# Reading an antibody interface with a polyketide cyclase, swap by swap

The target is a polyketide cyclase from Actinomycetes, or possibly one domain of it. The site combines loops, strands and helices, with charged side chains alongside hydrophobic ones.

Target sequence: MTVLHTTFTLERTYPAAPERVFAAWSDPAAKARWFVPDGTHGLDFRVGGTETVDARGPDGTMLSVVSTYHDIVPDQRIVYSTTLSGGQALATVSVTTVELQEEGEGTRLVLTEQGTFLDGAEKPEWREQGTGDWLDRLGDALK

The binder is an antibody Fv, starting from this sequence: VH: QVQLVQSGAEVKKPGASVKVSCKAFGYTFTDSFIHWVRQAPGQGLEWVGWIDPDDGETNYAQKFQGRVTMTRDTSISTAYMELSRLRSDDTAVYYCARLVSKTSDKSIWGQGTMVTVSS VL: DIQMTQSPSSVSASVGDRVTIACRASESWLSIFNWYQQRPGKAPQLLIYAADKLASGVPSRFSGSGSGTDFTLTINSLQPEDFATYYCQQYRGDIATFGGGTKLEIK

A model of the two together, with the target as the first chain:
Amino acid sequence: MTVLHTTFTLERTYPAAPERVFAAWSDPAAKARWFVPDGTHGLDFRVGGTETVDARGPDGTMLSVVSTYHDIVPDQRIVYSTTLSGGQALATVSVTTVELQEEGEGTRLVLTEQGTFLDGAEKPEWREQGTGDWLDRLGDALK
Amino acid sequence: QVQLVQSGAEVKKPGASVKVSCKAFGYTFTDSFIHWVRQAPGQGLEWVGWIDPDDGETNYAQKFQGRVTMTRDTSISTAYMELSRLRSDDTAVYYCARLVSKTSDKSIWGQGTMVTVSS
Amino acid sequence: DIQMTQSPSSVSASVGDRVTIACRASESWLSIFNWYQQRPGKAPQLLIYAADKLASGVPSRFSGSGSGTDFTLTINSLQPEDFATYYCQQYRGDIATFGGGTKLEIK
Repeated sequence: MTVLHTTFTLERTYPAAPERVFAAWSDPAAKARWFVPDGTHGLDFRVGGTETVDARGPDGTMLSVVSTYHDIVPDQRIVYSTTLSGGQALATVSVTTVELQEEGEGTRLVLTEQGTFLDGAEKPEWREQGTGDWLDRLGDALK
Repeated sequence: QVQLVQSGAEVKKPGASVKVSCKAFGYTFTDSFIHWVRQAPGQGLEWVGWIDPDDGETNYAQKFQGRVTMTRDTSISTAYMELSRLRSDDTAVYYCARLVSKTSDKSIWGQGTMVTVSS
Repeated sequence: DIQMTQSPSSVSASVGDRVTIACRASESWLSIFNWYQQRPGKAPQLLIYAADKLASGVPSRFSGSGSGTDFTLTINSLQPEDFATYYCQQYRGDIATFGGGTKLEIK
């Protein structure tokens, strides 16, 4: 039985205004395209709303990612918490802050995540790498 | 104890079909996907697809779409893989397997079924 | 589709050596990463699951590690029975993908 606590910060610059970056996050159809192109995605983008991602493991066990939105400042800030579960067992709980800052005609995005990782079910460095992969796909979608 | 036992070797001509069986022992057959993986002589492992024995849902590697059919018979805890329109490059050992998840270390492979396709 | 690059394709080493095998995946999120050992004429057997967890009965001289898309298998103090081919494998998006394999030959 183990518990790990982590914090990481990622930064990206996009060639799109903050409003467009924010819309890529807030619009369910837009987000599904870059965030989870190979899974089932649901998004209710509002304070108190939820976001869900479901995927199956190699034994058919459902991997479930559920996010709840806690703070939304249009075009500037998004704060949400997330659980990752497999086969009804909780693996990870995290809190994520996304900040958007105008930078020239583009946007500087800073994502900070704090996580609690249970029993080695998910590795913190994998979470950071996967989050970076998302942000790269967001960049591709904004081109 | 827990094992997957496959049907015997097959020799086929190009254009024919082959159906390989995989019988599960020592666990609840419907609790886990059955994967099929092949290995051509001297080559690496190549994933063919999976079947969910519970409801019969399948997912196939794109290379095999249209040529492979995976089925099961839950009354005898047996999965099947049928490959049609065989070519000489389908010559391989075909394995059935349970693959592990993040929360389970139980990986079980069948003994393999050699399928030889020759004119 | 997920692409797996495994290196080297073969390695020749002496008993007692340390051997490291590398694997790179094209994608990492919501994936499961494993290592298999396949002895000549046998089905593959699980060696490492979830990147760094030893399968039941696997000697502690085997270890796995990984950072996002880059994973390694290490064999400390190589033994004669470790002569085999090793495969990395990733599961993601309902698809399993295997690396090309590394044949380990004992000098």

Binder residues carry H: for the heavy chain or L: for the light chain, and target residues have no prefix. Numbering runs sequentially along each chain. Each candidate is compared with the parent sequence, the best design up to that point. Every structure here, and every gain, loss or tie, is computed rather than measured.

## 1. H:Phe33 and L:Asp52

Lysine in place of H:Phe33, together with glutamate in place of L:Asp52, is predicted to weaken binding greatly. In the parent sequence, the phenylalanine rests against Asp59 and Gly60, its backbone hydrogen-bonded to that of Asp59, while L:Asp52 forms a salt bridge with Lys123. The candidate has no reliable modelled placement, and neither swap can be blamed alone. Both are dropped.

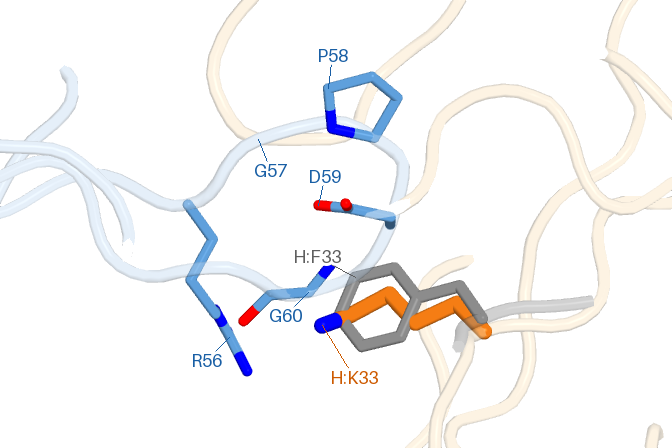
Lysine (orange) in place of H:Phe33 (gray), overlaid on the parent's pose beside target residues Arg56 to Gly60 (blue). The close-ups each come from a single predicted structure, whose polar contacts are dashed; the text goes by what most predictions agree on, which may be fewer bonds.

## 2. L:Gly93

Phenylalanine in place of L:Gly93 is predicted to strengthen binding. Glycine only grazes Asp38, whereas the ring reaches from CDR-L3 to Val36, Asp38, Val53 and Ala55. Covering this partly hydrophobic patch plausibly explains the gain. Elsewhere, Arg56 trades its salt bridge with L:Asp94 for one with H:Asp52. This candidate becomes the parent sequence.

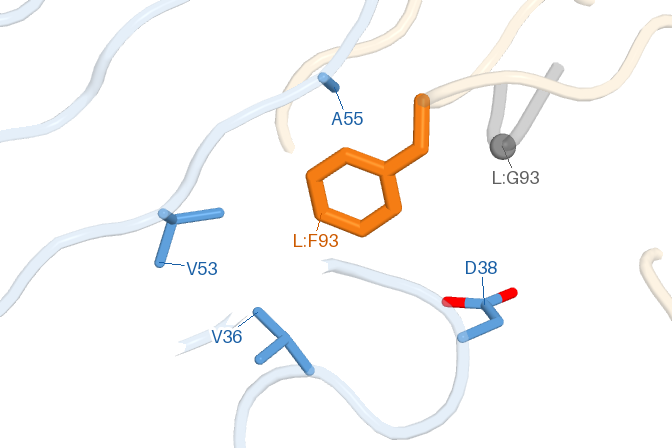
Phenylalanine in place of L:Gly93, with target Val36, Asp38, Val53 and Ala55.

## 3. L:Tyr91

With glutamate in place of L:Tyr91, the design is far less likely to bind, by the model. This CDR-L3 tyrosine lies against Gly57 and Pro58 and hydrogen-bonds to the Arg56 backbone. No dependable pose emerges for glutamate, which probably cannot replace a broad ring against proline. Tyrosine stays.

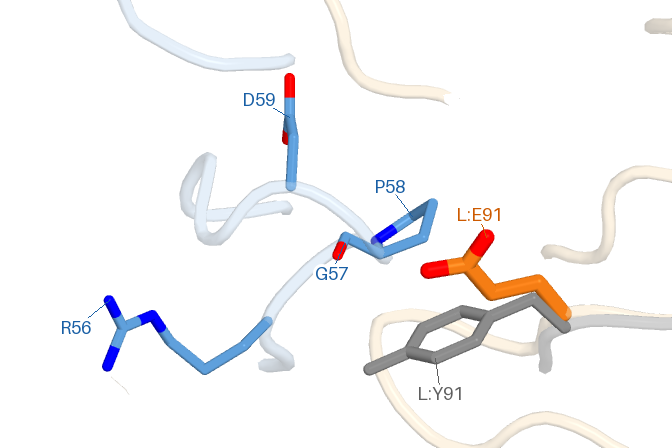
Glutamate in place of L:Tyr91, overlaid on the parent's pose near target Arg56 to Asp59.

## 4. H:Phe33

Alanine in place of H:Phe33 is predicted to impair binding severely. In the current parent sequence, this CDR-H1 residue covers Arg56, Asp59 and Gly60. Alanine could in principle keep the backbone hydrogen bond, yet the model cannot place the candidate with confidence, suggesting that the side chain matters. The swap is discarded.

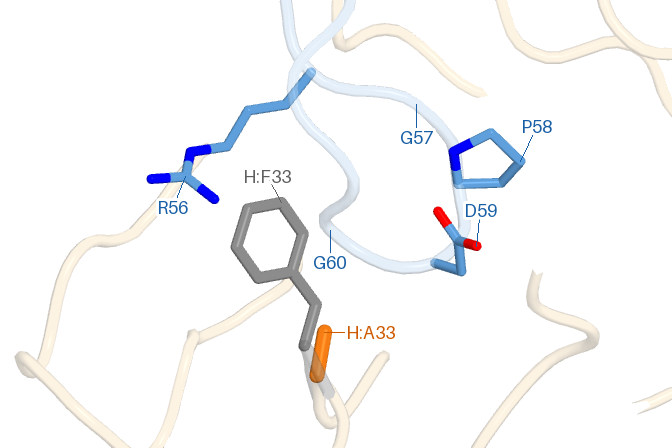
Alanine in place of H:Phe33, beside target Arg56, Asp59 and Gly60.

## 5. H:Ser101 and H:Lys102

A candidate with lysine in place of H:Ser101 and valine in place of H:Lys102 is expected to be a weaker binder. The CDR-H3 serine touches Pro58 and hydrogen-bonds to Asp59. Its replacement meets Asp59 but forms no salt bridge, and valine gives up the old lysine's faint contact with Ala121 and Trp126. The lost hydrogen bond may be the cost, though the two effects cannot be separated. Neither swap is kept.

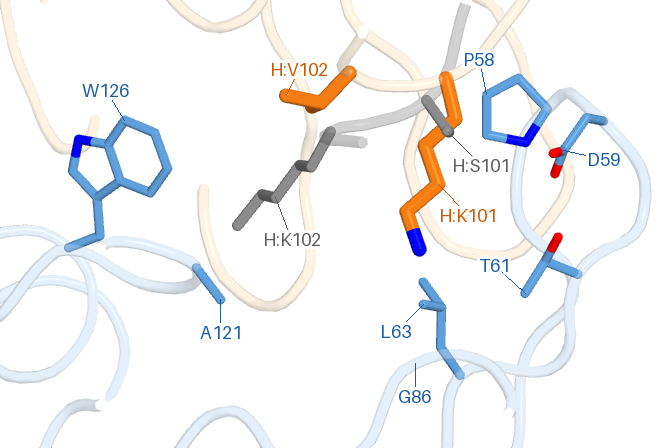
Lysine in place of H:Ser101 and valine in place of H:Lys102, with target Pro58, Asp59, Ala121 and Trp126.

## 6. H:Phe33 and L:Trp29

Pairing leucine in place of H:Phe33 with phenylalanine in place of L:Trp29 is predicted to weaken binding sharply. The parent's tryptophan, in CDR-L1, sits against Phe35 and Trp134. Both swaps keep hydrophobic character but shrink the side chain, so size and shape may matter at either position. There is no trustworthy pose to inspect, and the parent sequence stands.

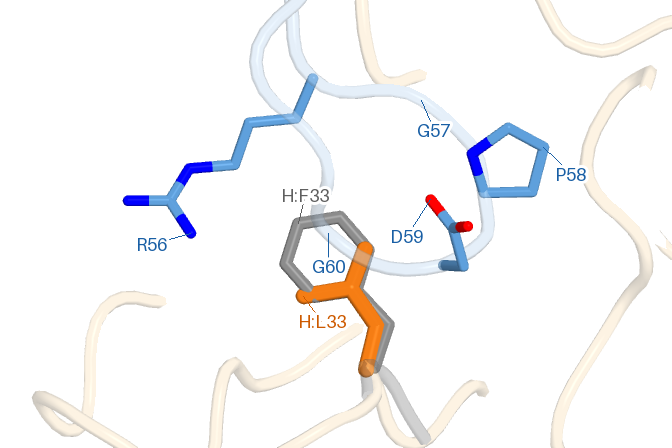
Leucine in place of H:Phe33, next to target Arg56 to Gly60.

## 7. H:Phe33

Asparagine in place of H:Phe33 makes the design much less likely to bind, by the model. The ring's packing on Arg56, Asp59 and Gly60 gives way to an uncertain placement. A small polar amide seems no better a substitute than alanine, so phenylalanine remains.

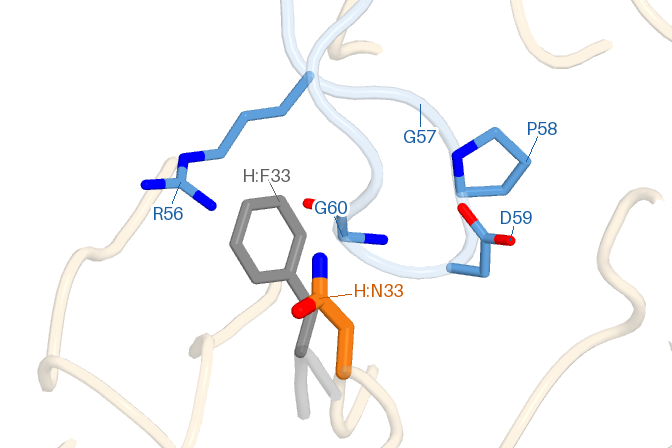
Asparagine in place of H:Phe33, with target Arg56, Asp59 and Gly60.

## 8. H:Lys102 and L:Ser31

Tryptophan in place of H:Lys102, along with methionine in place of L:Ser31, is predicted to improve binding. The lysine hardly reaches the target, while tryptophan settles against Leu63, a natural partner for a hydrophobic ring. Neither serine nor methionine makes a lasting contact in this comparison. That points toward tryptophan without isolating it. Both swaps carry forward.

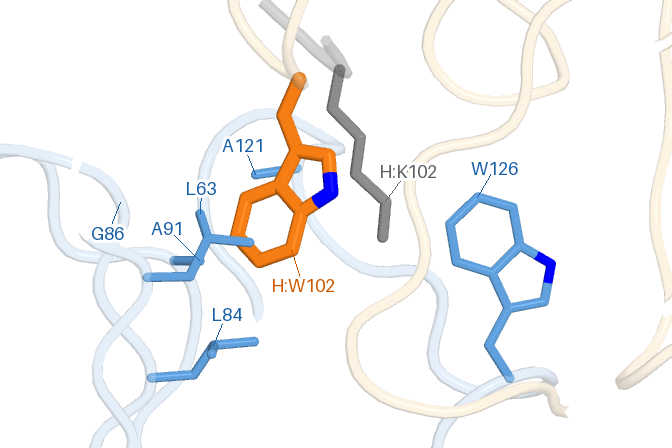
Tryptophan in place of H:Lys102, among target Leu63, Leu84, Ala91 and Ala121.

## 9. H:Val100

Leucine in place of H:Val100 is predicted to impair binding. Both side chains merely brush Pro58 from CDR-H3, and the candidate even gains hydrogen bonds elsewhere, so the contacts do not explain the result. Valine is retained.

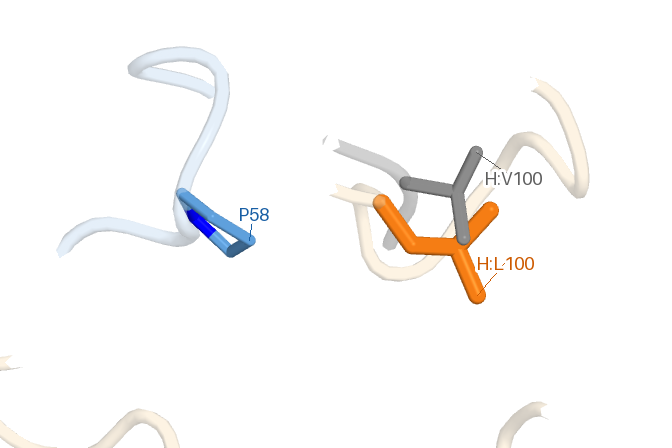
Leucine in place of H:Val100, near target Pro58.

## 10. L:Phe93

Arginine in place of L:Phe93 leaves predicted binding about the same. The ring touches Asp38, Gly39, Val53 and Ala55, whereas arginine lies along Asp38 and hydrogen-bonds to the Pro37 backbone. A long polar side chain apparently offers another way to engage this patch. The parent sequence keeps phenylalanine.

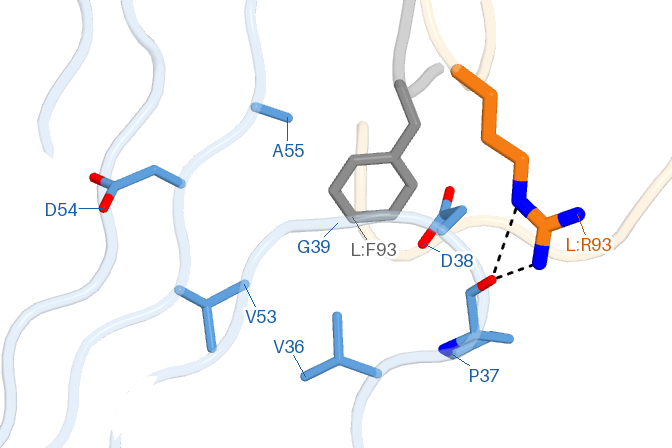
Arginine in place of L:Phe93, with target Pro37, Asp38, Val53 and Ala55.

## 11. H:Trp102

With lysine back in place of H:Trp102, the candidate is expected to be a weaker binder. Lysine hydrogen-bonds to the Ala121 backbone but loses the packing on Leu63. Because L:Met31 is still present, this comparison isolates a benefit from tryptophan, probably through burial of hydrophobic surface. Tryptophan stays.

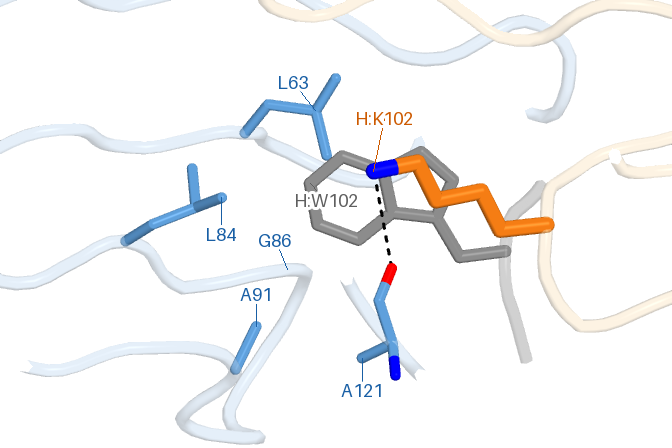
Lysine in place of H:Trp102, with target Leu63, Leu84 and Ala121.

## 12. H:Ser32

Asparagine in place of H:Ser32 is predicted to leave binding essentially unchanged. Either residue only skims Asp59, so this CDR-H1 position appears peripheral. The swap is not adopted.

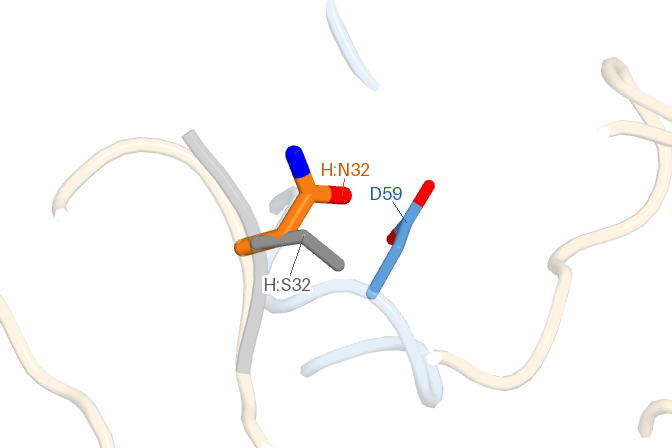
Asparagine in place of H:Ser32, beside target Asp59.

## 13. L:Ile32

Phenylalanine in place of L:Ile32 is predicted to strengthen binding. Isoleucine meets only Pro58, while the ring extends from CDR-L1 across Gly57, Pro58 and Leu63. Some heavy-chain contacts disappear, including that of H:Trp102 with Leu63, but H:Asp52 regains the salt bridge with Arg56 that it loses in candidate 8. The broader coverage likely outweighs the losses, and this is the new parent sequence.

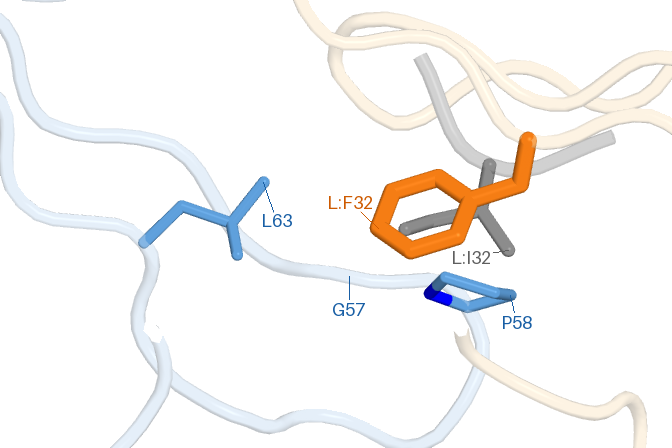
Phenylalanine in place of L:Ile32, with target Gly57, Pro58 and Leu63.

## 14. L:Phe32

Serine in place of L:Phe32 is expected to give a much weaker binder. Serine scarcely reaches Pro58 and Trp126, and the ring's packing is gone, although H:Trp102 returns to Leu63. Taken with the isoleucine comparison, this suggests that the position rewards a large hydrophobic surface. Phenylalanine is kept.

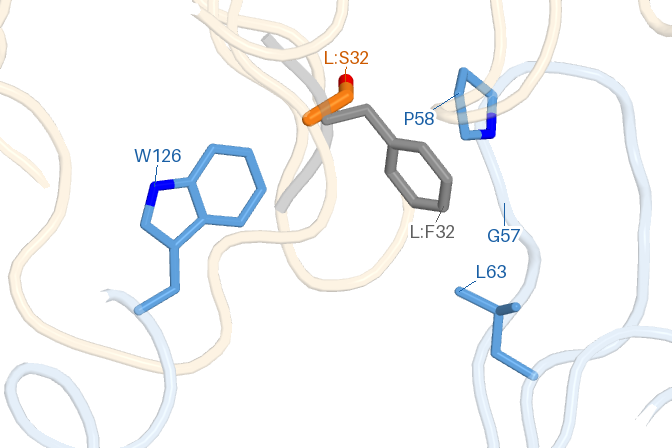
Serine in place of L:Phe32, with target Gly57, Pro58, Leu63 and Trp126.

## 15. H:Asp52 and L:Ala51

Tryptophan in place of H:Asp52, combined with phenylalanine in place of L:Ala51, is predicted to weaken binding. In CDR-H2, the salt bridge with Arg56 is exchanged for contact with Gly60. In CDR-L2, phenylalanine touches Trp126, as alanine already does. Losing the charge pair is a plausible cause, but either swap could be responsible. Both are set aside.

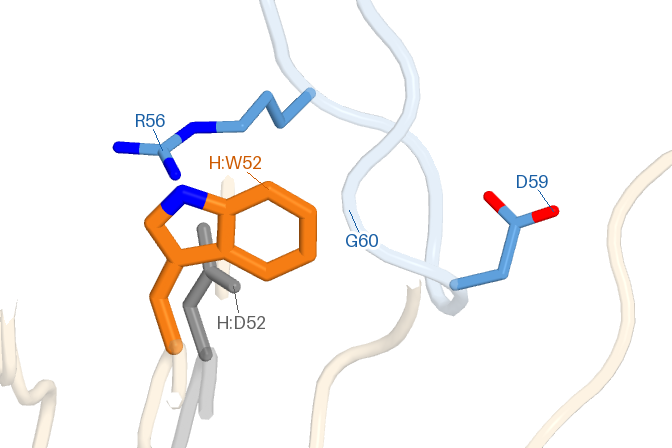
Tryptophan in place of H:Asp52, near target Arg56, Asp59 and Gly60.

## 16. L:Trp29

With serine in place of L:Trp29, the design is less likely to bind, by the model. In the parent sequence, tryptophan now nestles against Val53, Val65 and Trp134 and hydrogen-bonds to Glu122. Serine holds no stable contact, presumably because it is too short. The parent sequence is unchanged.

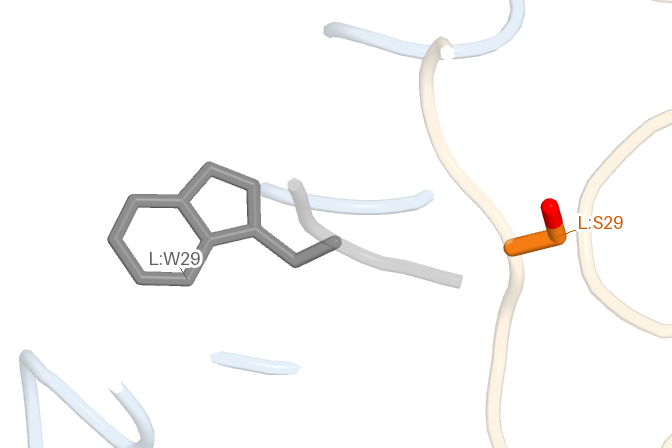
Serine in place of L:Trp29, with the parent overlaid on the candidate's pose and no target residue close enough to draw.

## What this target wants from a binder

The best design is candidate 13, which is expected to be a far stronger binder than the start. It carries phenylalanine in place of both L:Gly93 and L:Ile32, tryptophan in place of H:Lys102, and methionine in place of L:Ser31.

Final sequence: VH: QVQLVQSGAEVKKPGASVKVSCKAFGYTFTDSFIHWVRQAPGQGLEWVGWIDPDDGETNYAQKFQGRVTMTRDTSISTAYMELSRLRSDDTAVYYCARLVSWTSDKSIWGQGTMVTVSS VL: DIQMTQSPSSVSASVGDRVTIACRASESWLMFFNWYQQRPGKAPQLLIYAADKLASGVPSRFSGSGSGTDFTLTINSLQPEDFATYYCQQYRFDIATFGGGTKLEIK

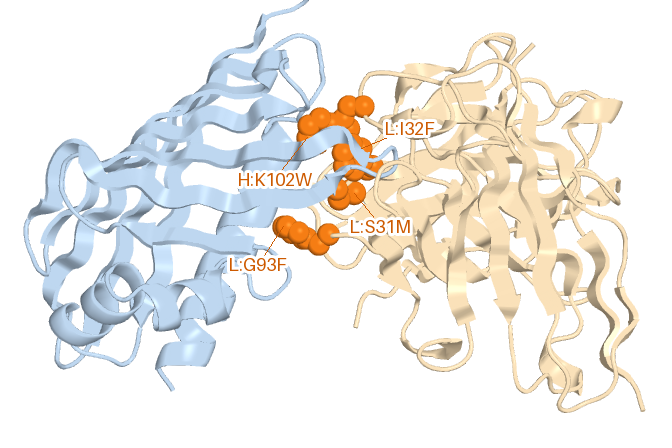
The final complex, with the target pale blue, the binder pale orange and the side chains that differ from the start as orange spheres.

The predictions favor aromatic rings around the target's Arg56 to Gly60 stretch, supplied by H:Phe33, L:Tyr91 and L:Phe32. Polar partners accompany them: H:Asp52 and H:Glu57 pair with Arg56, and H:Ser101 hydrogen-bonds to Asp59, though none of these is tested alone.

On the neighboring hydrophobic surface, the model prefers tryptophans, with L:Trp29 against Val53, Val65 and Trp134, and H:Trp102 against Leu84 and Ala121. Near Asp38 it favors a substantial side chain at L:93, where phenylalanine and arginine fare similarly. L:Met31 ends up touching Trp126, but its own contribution is unresolved.

Above all, the predictions argue against trading the central rings for small or polar residues. They also caution against adding bulk indiscriminately, as with leucine at H:100. Larger side chains fare best where they reach more of the target than the residues they replace.